The target is a RelE-family toxin from a Bifidobacterium toxin-antitoxin system: MKRFSLNFYSSEDGLKPIEIFLDNISDRKLLAKILRDFSLLEDFGNKLRSSHSKYLRGGIFELRSKQSTNIVRCFYFFQHDNQIILTHGIVKKQNAVPAEEIVKAMNYKTDWEKRNR

The starting design is a 91-residue minibinder: QGEPMTIEELAARMREANREAQRRVEELSRISPLSEEEIDEYFDQFEDIIMEQAEEFERRNPGQPLDQEFLDAVLRAFRRLLEIEKRRRAQ

Predicted structure:
Amino acid sequence: MKRFSLNFYSSEDGLKPIEIFLDNISDRKLLAKILRDFSLLEDFGNKLRSSHSKYLRGGIFELRSKQSTNIVRCFYFFQHDNQIILTHGIVKKQNAVPAEEIVKAMNYKTDWEKRNR
Amino acid sequence: QGEPMTIEELAARMREANREAQRRVEELSRISPLSEEEIDEYFDQFEDIIMEQAEEFERRNPGQPLDQEFLDAVLRAFRRLLEIEKRRRAQ
């Protein structure tokens, strides 16, 4: 079975936006749900069901984690060697992802790809 | 109480716990063939256990980050559930 490998995007200076986001989540059940959903993403990759994952644009996907009334959206992209790179997350109740968040993820993707060919 | 693991390390340990849960369900399936619906139900129960243990961990350890004790408790609870199922199906 083909296995994906999930990693966190890091800037040249070692900053990891997804890690900063997760560190700010005080709700233990929500954090556990997000981390469980990372496991599902690693297991299924591009076959993850549409209830959990959506393609946005520019190679950016969204992972949706819902716990009670909280909705967290984590952004990711695929890279060579079956890698999944998580960029950052937001807490957003509205269905539409703000365009600036998609652009931010695309900028992280470009930066990552330049340094990890 | 040891050193807190990073969020990145905790995330990796959760993925390891998920893979262990998968191996255990596969072991059960070899002894007692499982339908696709039964397998899905066991993984739904695994998620329920994760949520229950996170809530219990917070009650016992207010303000403490989730750690390996939390993940160990999750796996212990899931292994116990599967042992009960294994015995029931062997009858």

The site is a largely helical face of the target, from Glu19 to Asp43, bordered by Leu6, Phe8 and Lys16. The binder covers it with its first two helices and the loop after them. Each variant is compared with the parent, meaning the best design so far. All structures and binding effects here, however plausible, are computed rather than measured.

## Proline at 47

What does Glu47→Pro do to the binder's predicted affinity? It lowers it sharply. In the second helix, Glu47 packs against the target's Lys33 and Arg36 and forms a salt bridge with Lys33. The variant has no reliable pose, probably because proline both removes the charge and disrupts the helix.

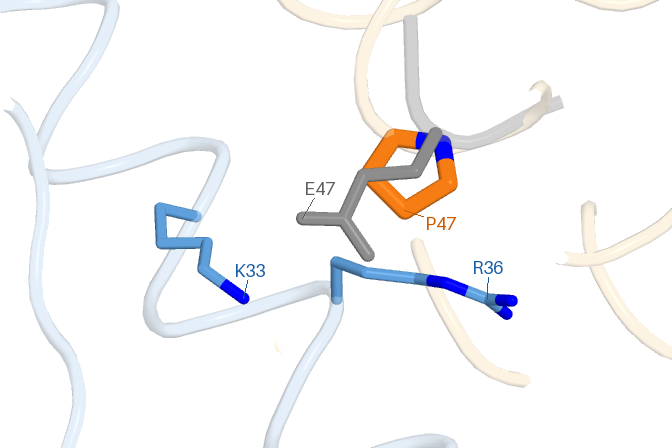
Glu47→Pro on the parent's pose near Lys33 and Arg36, with the old side chain gray, the new one orange and target residues blue. Dashes in these pictures mark polar contacts in a single prediction; only those that persist from model to model count as bonds in the text.

## Glutamine at 8

What is the expected affinity change for Glu8→Gln? None to speak of, so the parent stays. This first-helix residue still touches the target's Phe8, while its salt bridge to Lys16 becomes a hydrogen bond. Relief from the like charge of nearby Glu19 may offset that trade.

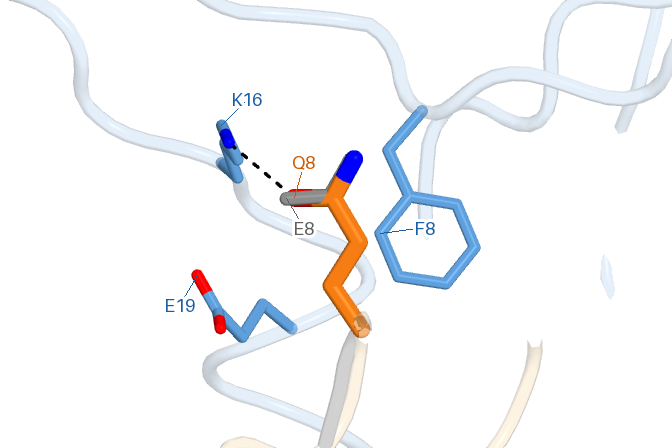
Glu8→Gln beside the target's Phe8, Lys16 and Glu19.

## Leucine at 7

Would Ile7→Leu be a step backward? Yes, predicted binding is much worse. Isoleucine, in the first helix, lies against the target's Glu19, Leu22, Asp23 and Leu31. Leucine misses Leu31, a loss that seems to outweigh a new contact between binder Ile50 and target Ala32.

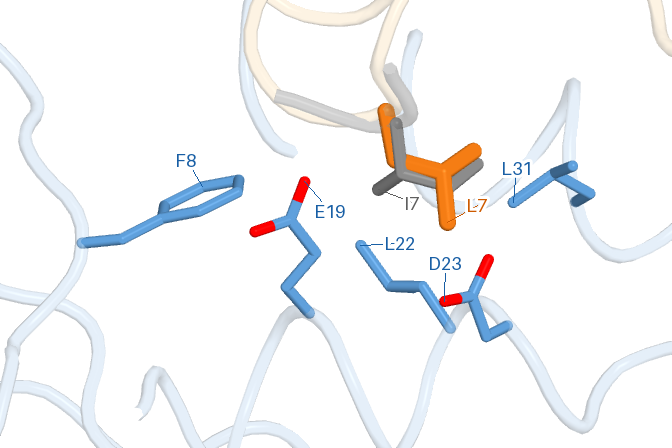
Ile7→Leu among the target's Glu19, Leu22, Asp23 and Leu31.

## Valine at 7, tyrosine at 54

Is Ile7→Val with Ala54→Tyr a gain in affinity? No, predicted affinity falls steeply, and no dependable pose emerges. Valine may be too short to reach the target's Leu31, or tyrosine too large where Ala54 meets Lys29.

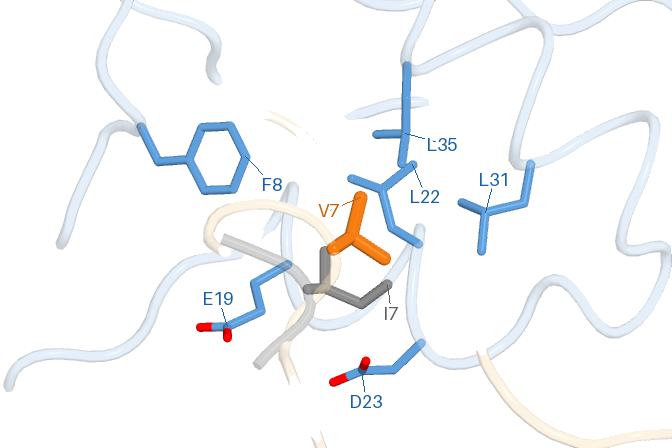
Ile7→Val on the parent's pose, near the target's Leu22 and Leu31.

## Tyrosine at 46

What does Phe46→Tyr do to modelled affinity? It cuts it heavily. Either ring rests on the target's Arg36 from the second helix. Elsewhere, binder Arg15 loses a hydrogen bond to the target's Leu6 backbone, but the contacts don't readily explain so large a drop.

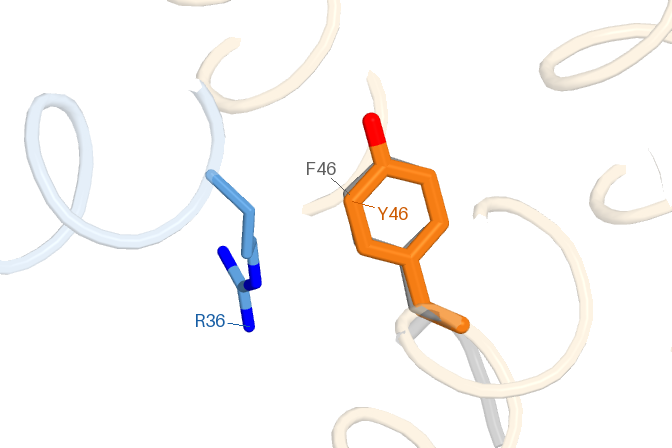
Phe46→Tyr beside the target's Arg36.

## Methionine at 7

What affinity change is expected from Ile7→Met? An increase, and this variant becomes the parent. Methionine keeps all of isoleucine's partners, including the target's Leu31, and binder residues 7 and 8 both gain backbone hydrogen bonds with Glu19. The flexible, unbranched side chain may let the helix settle while still reaching Leu31.

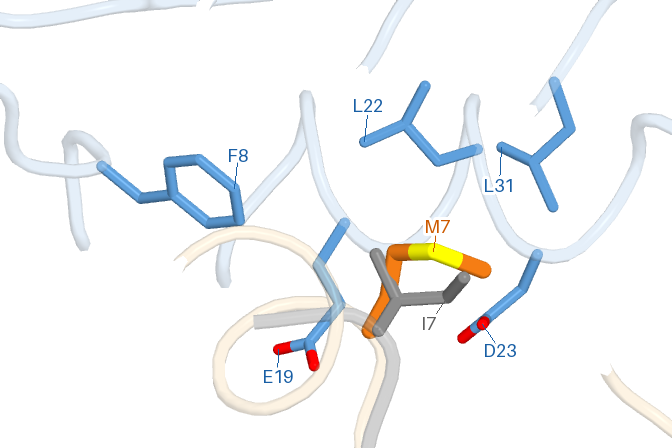
Ile7→Met among the target's Glu19, Leu22, Asp23 and Leu31.

## Serine at 8

Would Glu8→Ser set the binder back? Yes, predicted binding worsens greatly, and the placement becomes uncertain. Serine is probably too short to lie on the target's Phe8 and reach Lys16, as both glutamate and glutamine can.

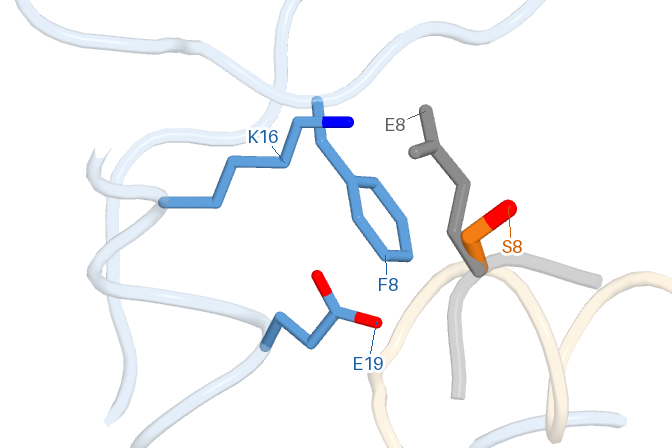
Glu8→Ser on the parent's pose, near the target's Phe8 and Lys16.

## Aspartate at 8, glutamate at 65

Does Glu8→Asp with Pro65→Glu improve affinity? No, the prediction is far weaker, with no convincing pose. Aspartate keeps the charge but has less reach toward the target's Lys16. Pro65 only grazes the target's Arg28, though it may stiffen the binder's loop. Either mutation could be responsible.

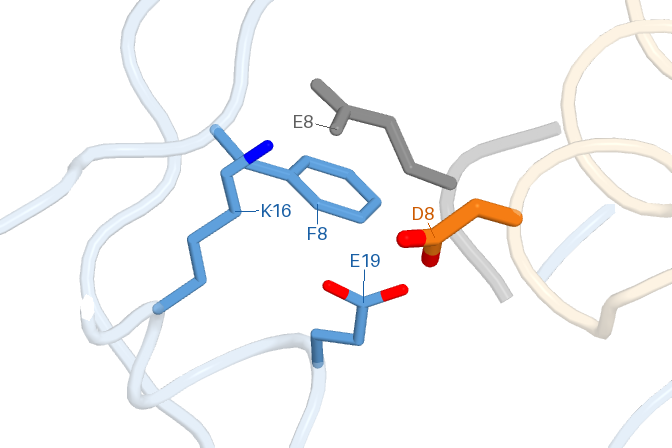
Glu8→Asp on the parent's pose, near the target's Phe8 and Lys16.

## Arginine at 7, aspartate at 55

What do Met7→Arg and Glu55→Asp do to predicted affinity? They lower it drastically, leaving the pose unresolved. Arginine brings a charge to the target's hydrophobic Leu22 and Leu31, while aspartate shortens the side chain that pairs with Lys29. Both are plausible causes.

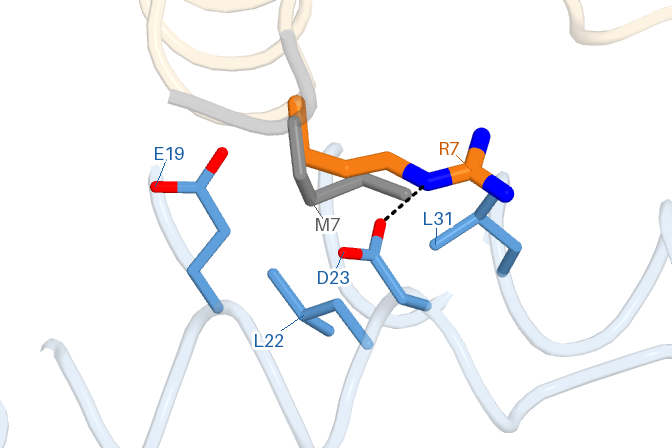
Met7→Arg near the target's Glu19, Leu22, Asp23 and Leu31.

## Tryptophan at 43

What is the expected affinity change for Phe43→Trp? A large decrease, without a trustworthy pose. Phe43 only brushes the target's Arg36, so direct contacts explain little. The bigger ring may disturb the packing of the binder's second helix.

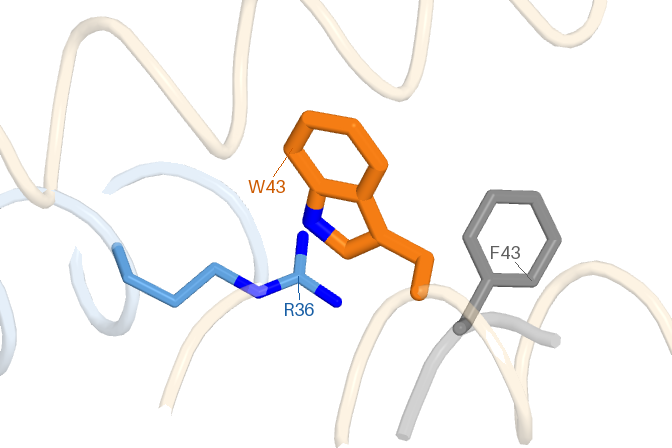
Phe43→Trp on the parent's pose, beside the target's Arg36.

## Leucine at 7, glutamate at 64

Would Met7→Leu with Gln64→Glu be a step backward? Yes, modelled binding worsens. Leucine again misses the target's Leu31, and binder Glu47 stops packing on Arg36. Loop residue 64 keeps its backbone hydrogen bond to the target's Arg28. The earlier leucine variant makes position 7 the likelier cause.

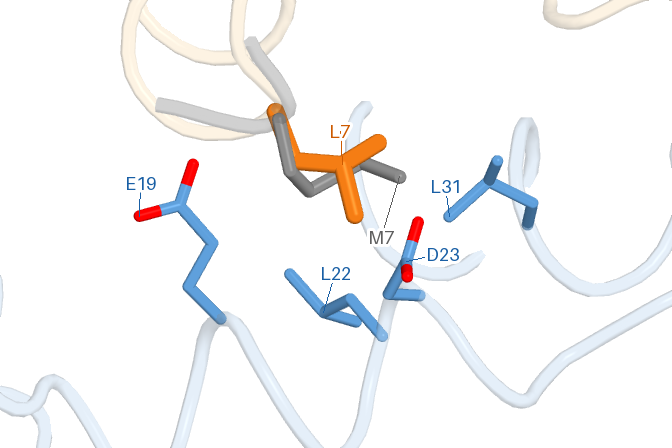
Met7→Leu near the target's Glu19, Leu22, Asp23 and Leu31.

## Glutamine at 8, valine at 66

Is Glu8→Gln with Leu66→Val a gain in affinity? No, it is predicted to be a heavy loss, with no settled pose. Glutamine was tolerated in the previous parent, so suspicion falls on valine. It may be too short to replace loop residue Leu66 against the target's Arg28 and Leu31.

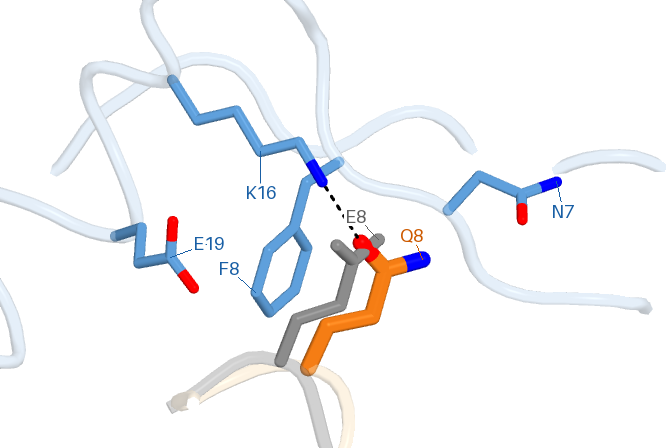
Glu8→Gln near the target's Phe8, Lys16 and Glu19.

## Leucine at 14, glutamate at 19

What do Met14→Leu and Arg19→Glu do to computed affinity? They reduce it severely, and the binder has no clear placement. In the parent's first helix, Met14 packs on the target's Leu35 and Arg19 pairs with Glu42. Reversing that charge likely creates repulsion, although leucine may also fit poorly.

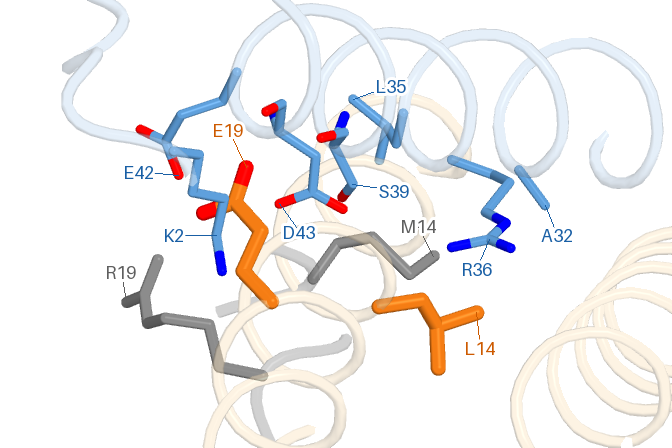
Met14→Leu and Arg19→Glu on the parent's pose, near the target's Leu35 and Glu42.

## Leucine at 51

What affinity change is expected from Met51→Leu? Essentially none, and Met51 is kept. This second-helix position still touches the target's Lys33 but swaps Ala32 for Lys29, while binder Ile50 picks up Ala32. The new packing may compensate for Glu58 and Gly63 losing their bonds to the target's Arg28.

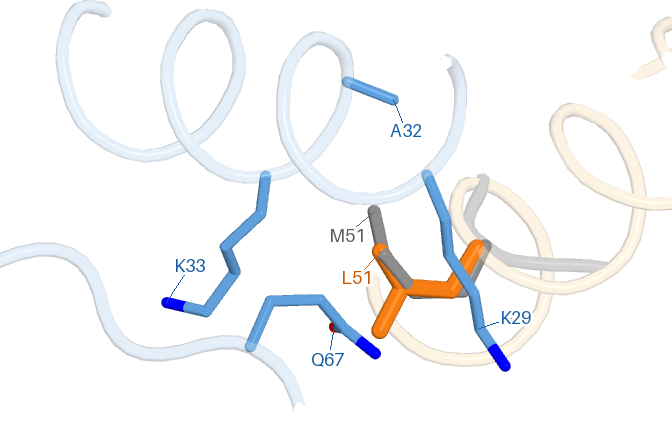
Met51→Leu among the target's Lys29, Ala32 and Lys33.

## Leucine at 55, alanine at 63

Would Glu55→Leu with Gly63→Ala set the binder back? Yes, predicted binding is far worse, and no firm pose appears. Leucine cannot form Glu55's salt bridge to the target's Lys29. Alanine may also strain the loop where Gly63's backbone bonds to Arg28.

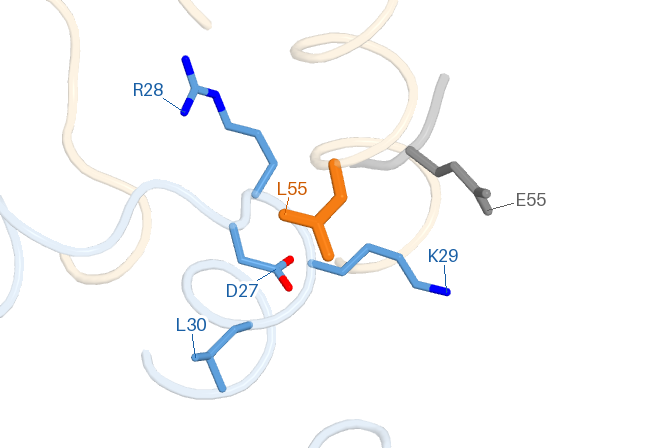
Glu55→Leu on the parent's pose, near the target's Arg28 and Lys29.

## Tryptophan at 46

Is Phe46→Trp a gain-of-affinity mutation? No, it reduces predicted affinity. Tryptophan still rests on the target's Arg36, but binder Glu47 loses its packing there, and Glu8 loses its backbone hydrogen bond with Glu19. Together with the tyrosine result, this suggests little room beyond a phenyl ring.

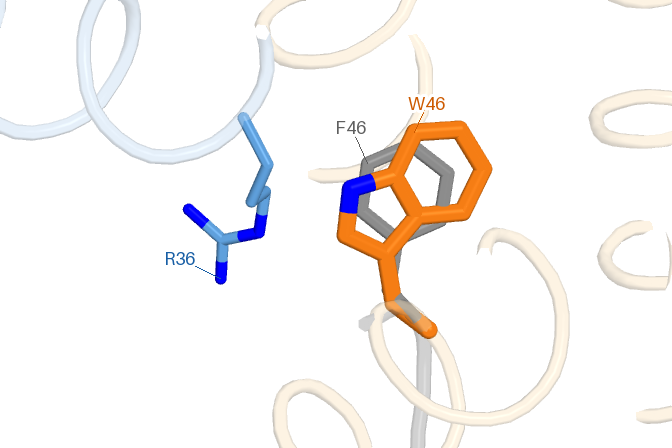
Phe46→Trp beside the target's Arg36.

## Serine at 8, alanine at 15

What do Glu8→Ser and Arg15→Ala do to predicted affinity? They lower it greatly, leaving the pose in doubt. Alanine gives up the long side chain that covers the target's Leu6, Ser39 and Glu42. However, Ser8 alone already causes a large drop, so alanine's own effect is unknown.

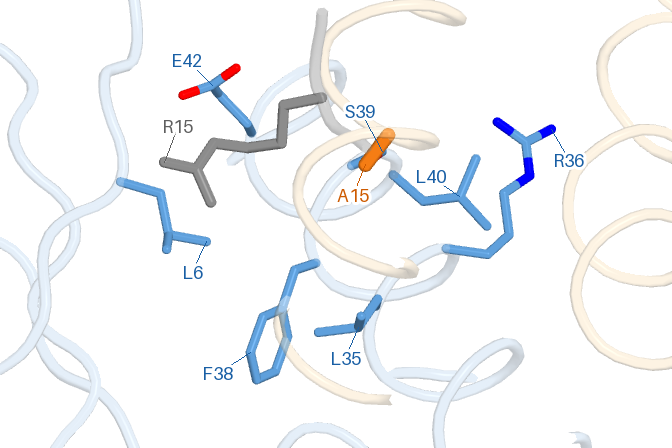
Arg15→Ala on the parent's pose, near the target's Leu6, Ser39 and Glu42.

## Methionine at 15 and 82

What is the expected affinity change for Arg15→Met with Leu82→Met? An increase, and both mutations are kept. Met15 gives up the salt bridge to the target's Glu42 but still packs on Leu6, Ser39 and Glu42, so length may matter more here than charge. Binder Glu47 gains a salt bridge to Arg36, and Met51 reaches the target's Gln67. Residue 82, in the third helix, makes no lasting target contact before or after, but could act indirectly, so the credit cannot be divided.

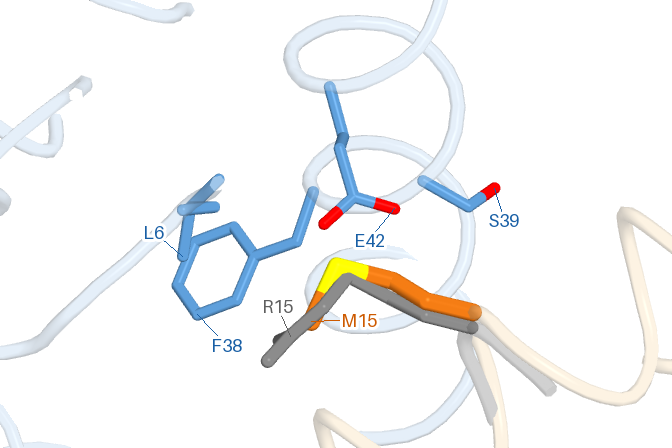
Arg15→Met among the target's Leu6, Ser39 and Glu42.

## What this target wants

The best design carries Ile7→Met, Arg15→Met and Leu82→Met. It has a confidently modelled interface and is predicted to bind far better than the start: QGEPMTMEELAARMMEANREAQRRVEELSRISPLSEEEIDEYFDQFEDIIMEQAEEFERRNPGQPLDQEFLDAVLRAFRRLMEIEKRRRAQ

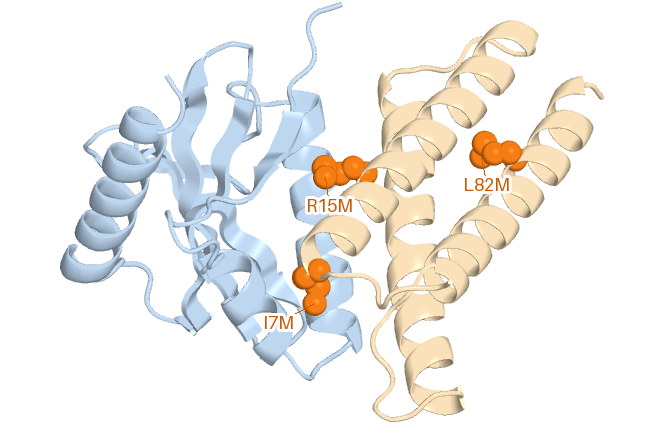
The final complex, with the target pale blue, the binder pale orange and the changed side chains as orange spheres.

On the binder's first helix, the predictions favor long side chains. Position 7 does best with methionine, reaching the target's Leu31. Position 8 takes glutamate or glutamine, spanning the target's Phe8 and Lys16. Met14 covers Leu35, and position 15 can be hydrophobic over Leu6. Arg19 answers the target's Glu42, while Asn18 and Gln22, never varied, hydrogen-bond to Asp43.

On the second helix, the favored design sets glutamates against the target's basic face: Glu47 with Lys33 and Arg36, Glu55 with Lys29, and Glu58 with Arg28. Position 46 prefers phenylalanine, and 51 accepts methionine or leucine. The loop holds the target's Arg28 through its backbone and lays Leu66 against Leu31.

The predictions argue against leucine at 7, serine at 8, proline at 47, tryptophan at 43 and larger rings at 46. Shortening residues 55 or 66 and reversing the charge at 19 also look risky, though those mutations appear only in pairs.